Q: The target is an FeS cluster biogenesis domain-containing protein from Enterococcus: MKITLSEEAKERIAQHLDEHKLVLLTFEDGVGPYSQHAMIHMQTQFSLNIISDTMPKEDYDETIPTNLVDFWIKGYSKEDLQENMRITLNPRLSTFALTGDGGTIDDNLGFIDFTKKMS

The starting minibinder has 90 residues: HLSWEERRFLRHQQLNYTAARLMAERGVDLSDLPEGLRGVDLNDPRAFFKAFSEFVERKFEEKFSGLSFEEKDAFFREVHPEAREELKRQ

Predicted complex (target, then binder):
């Protein structure tokens, strides 16, 4: 299983990273501190999250290799993923999309940098 | 023969409907579901799924708005893993 980021997506995500940051691909099921929804919604089923390496991630027990850094996932969310995936950035809307060989997985990925969150 | 997207949608329907039942067993009041779905086309599975999911989420928030994040998280950890296990047994 792998994800290939477009150059635009890679550049946008890299702006949020340093040696102490992790990228999550979060399945939005209400489980864990970074999930934004209690139920599965048709429009947003995954999100990209930036966290510090000191923040909790016990639910994120597997990784997917990418052309930037490994992304952490909830291992059970693999049922909603595909073997070969791409993440692209729509530059006009500043929205990410996740696609794979079997079709679109989520054409409006959430993006939240939890290291920038104010109290 | 269903596409990958259609199979995923069916699985997500089953997960959410099972999760809603488990939430109801744990004190989320879904008794006004008929009013919550008023005007929704019951023959359109995607419209129904959207409306149902939004209704359940609203009822959860009404019931548990005073809970801490940790308490809400503990509740969801009880519900969503069990919903997945129940679906696997089918």
């Amino acid at each position: 299983m792998k994800i290939t980021l477009s150059e635009e997506a890679k550049e946008r995500i890299a702006q949020h990273l340093d040696e102490h940051k992790l990228v999550l691909l979060t399945f939005e099921d209400g489980v864990g501190p970074y999930s934004q929804h209690a139920m599965i919604h048709m429009q947003t089923q995954f999100s990209l999250n930036i966290i510090s390496d000191t923040m909790p991630k016990e639910d994120y027990d597997e990784t997917i290799p990418t052309n930037l850094v490994d992304f952490w996932i909830k291992g059970y969310s693999k049922e909603d993923l595909q073997e070969n995936m791409r993440i692209t950035l729509n530059p006009r809307l500043s929205t990410f999309a996740l696609t794979g060989d079997g079709g679109t997985i989520d054409d409006n990925l959430g993006f939240i940098d939890f290291t920038k969150k104010m109290s | 023969h269903l596409s990958w997207e259609e199979r995923r949608f069916l699985r997500h329907q089953q997960l959410n409907y099972t999760a809603a039942r488990l939430m109801a067993e744990r004190g989320v009041d879904l008794s006004d579901l008929p009013e919550g779905l008023r005007g929704v086309d019951l023959n359109d599975p995607r419209a129904f799924f959207k409306a149902f999911s939004e209704f359940v989420e609203r009822k959860f928030e009404e019931k548990f708005s005073g809970l801490s994040f940790e308490e809400k998280d503990a509740f969801f950890r009880e519900v969503h893993p069990e919903a997945r296990e129940e679906l696997k047994r089918q």

Where do they meet?

A: Binder helices 1, 3 and 4 face the target's loops across Asp29–Gln45, its helical Tyr76, Glu79 and Asp80, and a patch around Ile105. All structures and binding changes here are computed, not measured.

Q: The first trial puts glutamate in place of binder His12, which touches target Ile40 and hydrogen-bonds to Asp80, and arginine in place of Gln14, which lacks steady contacts. Is stronger binding predicted?

A: No, about equivalent, so the start remains the incumbent. Glu12 hydrogen-bonds to target Thr44 instead, perhaps an even trade. Arg14 makes no lasting contact.

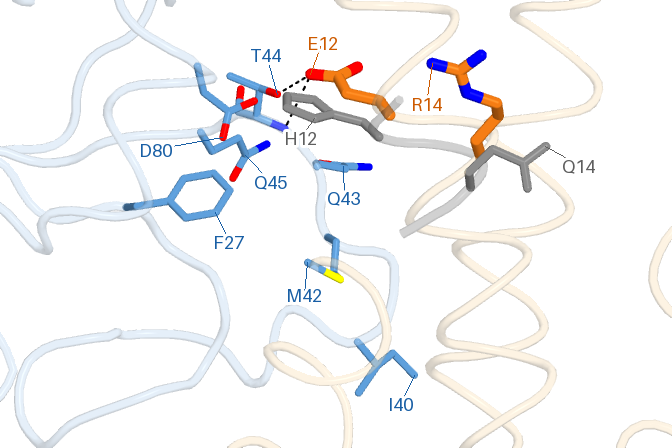
Glu12 and Arg14 with target Ile40, Thr44 and Asp80; old side chains are gray, new ones orange and target residues blue. In every panel, a dashed line is a polar contact in that particular model; only those that persist from model to model count as bonds in the text.

Q: Binder Trp4 rests against target Asp80, Gln82 and Ile105. Is arginine in its place a predicted improvement?

A: No, a regression, with no reliable pose. A flexible, charged chain probably cannot replace the broad ring.

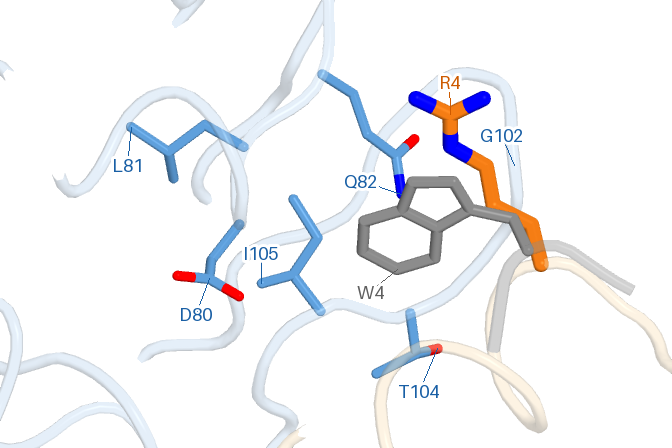
Arginine in place of Trp4, with target Asp80, Gln82 and Ile105.

Q: Could proline in place of both Trp4 and binder Phe69, which lies against target Gly32 and Pro33, tighten the modelled hold?

A: No, it loosens, and the placement is uncertain. Lost aromatic surface or proline's strain on either helix could be responsible.

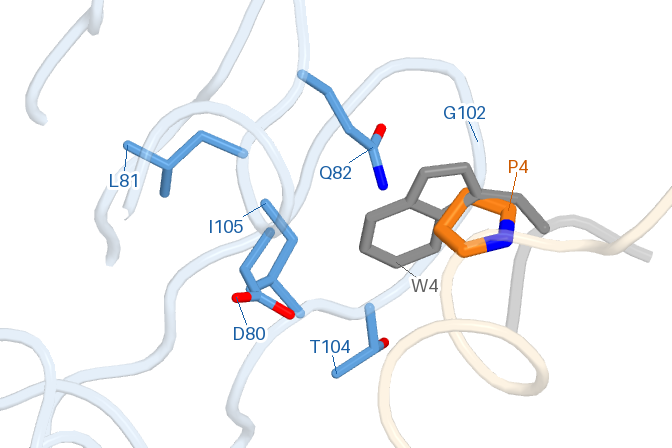
Proline in place of Trp4, with target Asp80, Gln82 and Ile105.

Q: Binder Leu15 touches target Ile40. Is histidine in its place expected to bind more strongly?

A: Yes, and this becomes the incumbent. The binder shifts, and His15 meets target Met39. Trp4 gains a hydrogen bond to target Leu81's backbone, while Arg11 loses its salt bridge to target Glu79. The benefit may come from the overall repositioning.

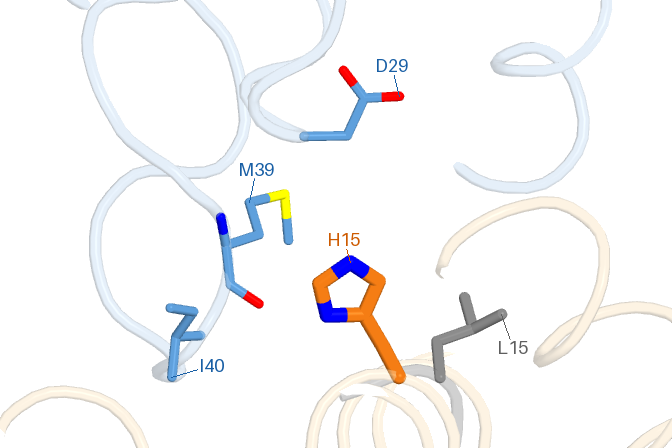
Histidine in place of Leu15, with target Met39 and Ile40.

Q: Binder His12 now touches target Met39, Met42 and Gln45, and binder Asn16 hydrogen-bonds to target Ile40's backbone. Does glutamine in place of each improve predicted binding?

A: Yes, and both carry forward. Gln12 hydrogen-bonds to target Met42's backbone, and Gln16 keeps the Ile40 bond. Flexible amides plausibly suit exposed loop backbone, though neither edit can be credited alone.

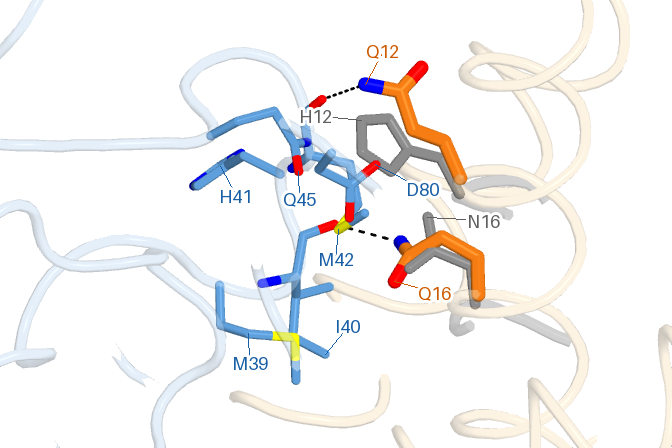
Glutamines at 12 and 16, with target Ile40 and Met42.

Q: Binder Phe76 covers target Asp29, Gly30 and Met39. Could leucine in its place tighten the computed hold?

A: No, it is far looser. Leu76 still reaches target Gly30 and adds Ala38 and Ile40, so contacts alone don't explain the drop.

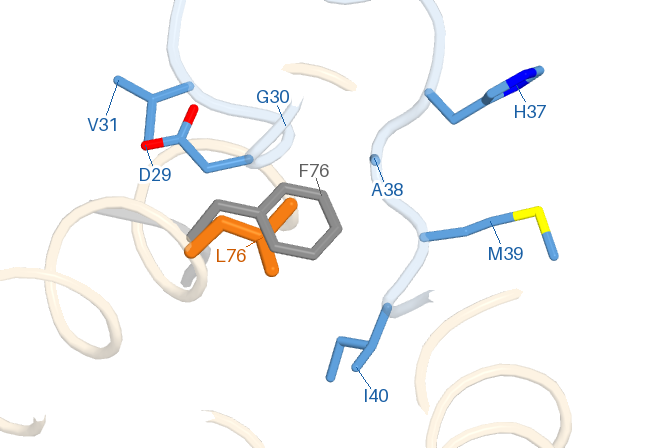
Leucine in place of Phe76, with target Gly30, Ala38 and Ile40.

Q: Take glutamine in place of Phe76, with isoleucine in place of binder Arg11, which hydrogen-bonds to target Glu79's backbone and pairs with Asp80. Is predicted binding stronger?

A: No, far weaker, without a dependable pose. Losing a positive charge beside acidic residues could hurt, as could making position 76 polar.

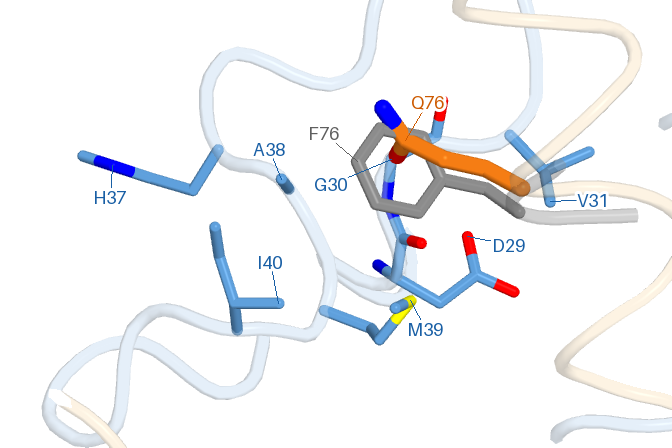
Glutamine in place of Phe76, with target Asp29, Gly30 and Met39.

Q: What about threonine in place of Phe76 and tyrosine in place of binder His80, which touches target Tyr76? Is an improvement expected?

A: No, a large regression. Tyr80 reaches target Phe27, Asp29 and Tyr76, but Thr76 keeps only Gly30, and binder Gln16 loses target Ile40. The new packing apparently cannot offset the losses.

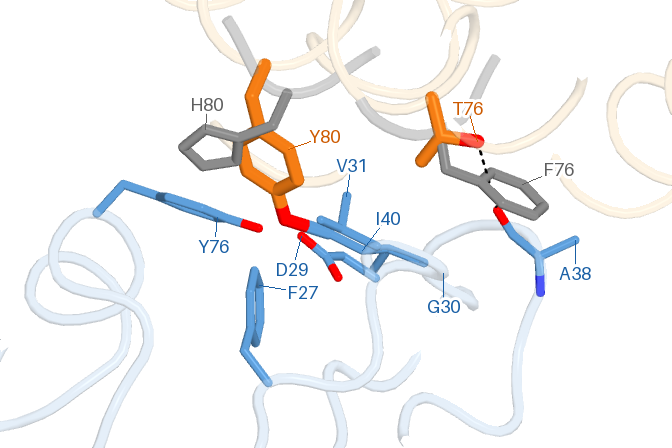
Thr76 and Tyr80, with target Phe27, Asp29, Gly30 and Tyr76.

Q: Binder Phe69 and Asp73 both engage target Gly32, the aspartate through a backbone hydrogen bond. Could leucine in place of Phe69 and tryptophan in place of Asp73 tighten the predicted hold?

A: No, it is much looser, and no convincing pose emerges. This loop may need the flat ring, the small polar partner, or both.

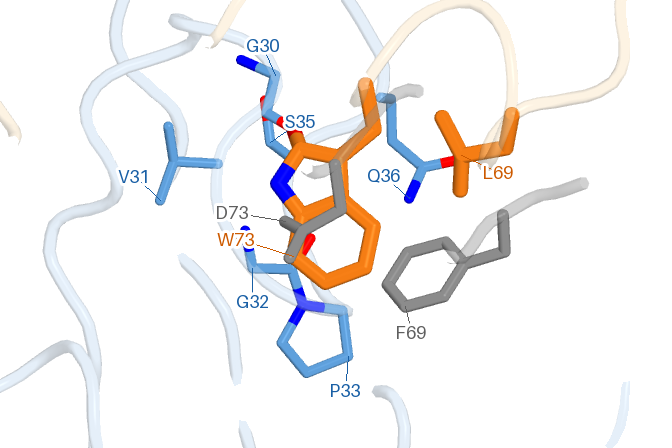
Leu69 and Trp73, with target Gly32 and Pro33.

Q: Take alanine in place of Phe76 and lysine in place of binder Glu5, which grazes target Gly102 and Gly103. Is modelled binding stronger?

A: No, weaker. Lys5 remains marginal, while Ala76 touches target Gly30 and Val31. Alanine may leave too much space unfilled, though the charge reversal could also matter.

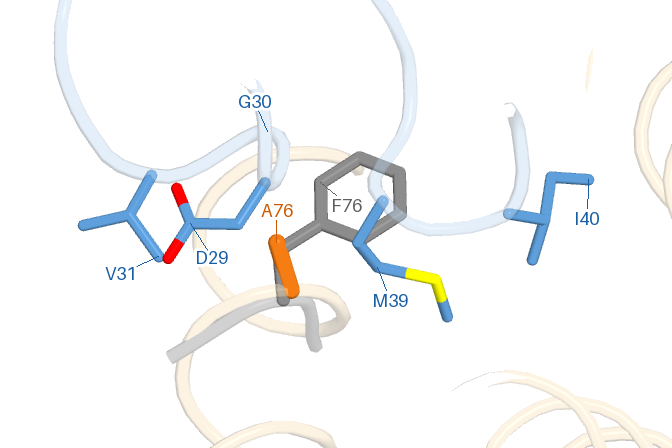
Alanine in place of Phe76, with target Gly30 and Val31.

Q: Does leucine in place of Phe76, together with alanine in place of binder Pro81, which has no steady target contact, improve predicted binding?

A: Yes, and both join the incumbent. Leu76 sits against target Gly30 and Ala38, and binder Arg8 and Gln12 gain hydrogen bonds to target Gln45. Leucine alone fares far worse, so Ala81 makes the difference in this pairing, despite forming no contact. Removing proline may let helix 4 settle differently.

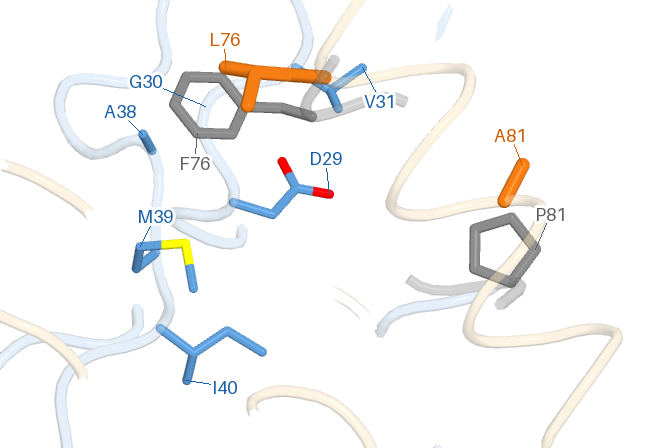
Leu76 and Ala81, with target Gly30 and Ala38.

Q: Binder Gln16 hydrogen-bonds to target Ile40's backbone, and binder His80 now to those of target Asp29 and Ala38. Could phenylalanine in place of Gln16 and methionine in place of His80 tighten the modelled hold?

A: No, it loosens. Phe16 touches target His41 and Met80 touches Val31, but neither side chain can replace those hydrogen bonds, a likely cost. The bonds to target Gln45 also disappear.

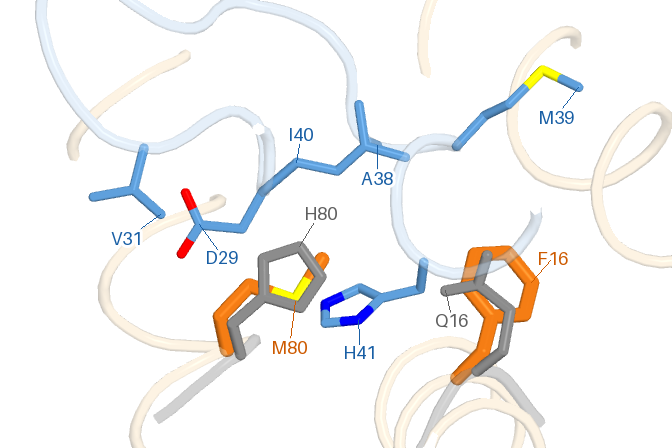
Phe16 and Met80, with target Val31, Ile40 and His41.

Q: Consider aspartate in place of binder Glu5, now brushing target Thr104, and alanine in place of binder Gly36, which lacks steady contacts. Is stronger binding predicted?

A: Yes, and both carry forward. Asp5 only grazes target Met42 and Ala36 makes no steady contact, but binder Glu57 gains hydrogen bonds to target His37 and Met39's backbone. The effect looks indirect; alanine might steady helix 2.

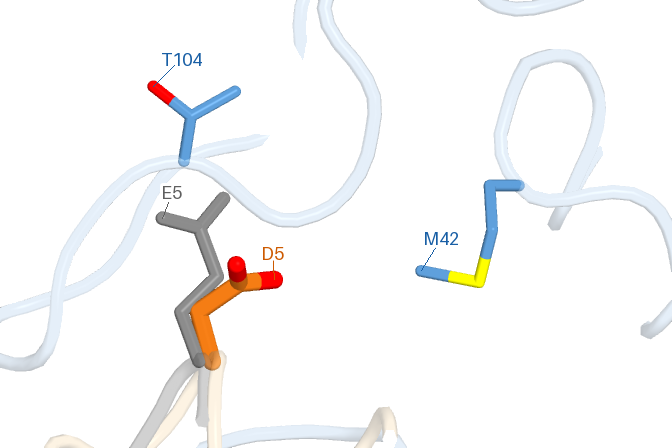
Aspartate in place of Glu5, with target Met42 and Thr104.

Q: Gln16 touches target Met39 and bonds to Ile40, while binder Ala19 skims Met39. Do leucine in place of Gln16 and isoleucine in place of Ala19 improve computed binding?

A: No, it regresses sharply. Ile19 meets target Met39, but Leu16 hardly does, and the Ile40 bond vanishes. That again suggests position 16 needs a polar side chain, although the bulk at 19 may contribute.

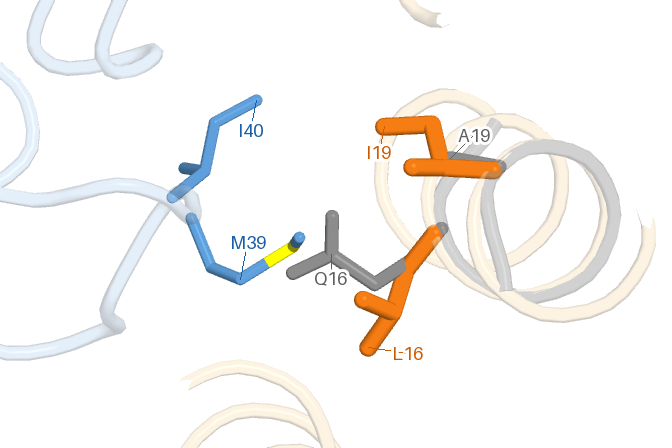
Leu16 and Ile19, with target Met39 and Ile40.

Q: Arg11 now forms salt bridges with target Glu79 and Asp80, and Leu76 contacts target Gly30 and Ala38. Could isoleucine in place of Arg11 and tyrosine in place of Leu76 tighten the expected hold?

A: No, it is far looser, with no trustworthy pose. Isoleucine cannot form salt bridges, and tyrosine may fit the loop poorly; either could explain it.

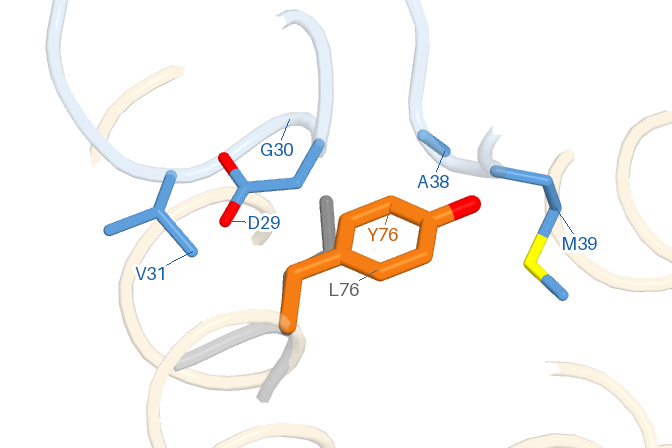
Tyrosine in place of Leu76, overlaid on the earlier pose, with target Gly30 and Ala38.

Q: Trp4 now spans target Asp80, Leu81, Gln82, Gly102 and Ile105, and Asp73 still bonds to target Gly32. Is predicted binding stronger with arginine in place of each?

A: No, far weaker, and the pose is unresolved. Arg4 is already unfavorable alone, and reversing the charge at 73 may add to the damage.

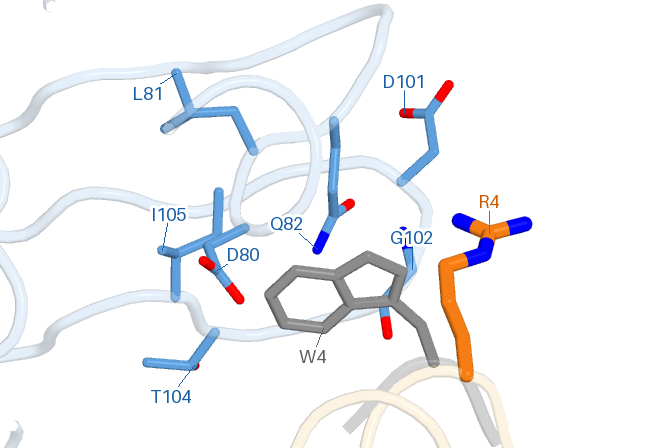
Arginine in place of Trp4, overlaid on the earlier pose, with target Asp80, Gln82 and Ile105.

Q: Which design comes out best?

A: The incumbent carrying Asp5, Gln12, His15, Gln16, Ala36, Leu76 and Ala81, predicted to bind far better than the start, with a confidently modelled interface: HLSWDERRFLRQQQHQYTAARLMAERGVDLSDLPEALRGVDLNDPRAFFKAFSEFVERKFEEKFSGLSFEEKDAFLREVHAEAREELKRQ

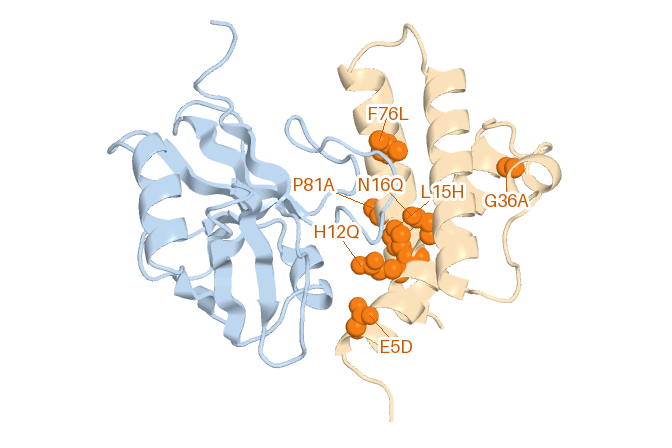
The final complex, with the target pale blue, the binder pale orange and changed side chains as orange spheres.

Q: What does this target want from a binder?

A: The predictions favor a broad aromatic at binder position 4 against the target's Ile105 patch, arginine at 11 beside target Glu79 and Asp80, and histidine at 15 near target Ile40. They favor polar partners for the loops: binder Gln12 for target Gln45, Gln16 for Ile40's backbone, Glu57 for His37 and His41, Asp73 for Gly32, and His80 for Asp29 and Ala38. Nonpolar packing comes from binder Phe9 and Phe49 on target Met42, Phe69 on Pro33, and Leu76 on Gly30, with leucine favored only alongside Ala81.

They disfavor replacing Trp4 with arginine, removing Arg11's charge, making position 16 or 80 hydrophobic, and putting very small or polar residues at 76. Apart from the Trp4 result, these warnings rest on paired edits and are less certain.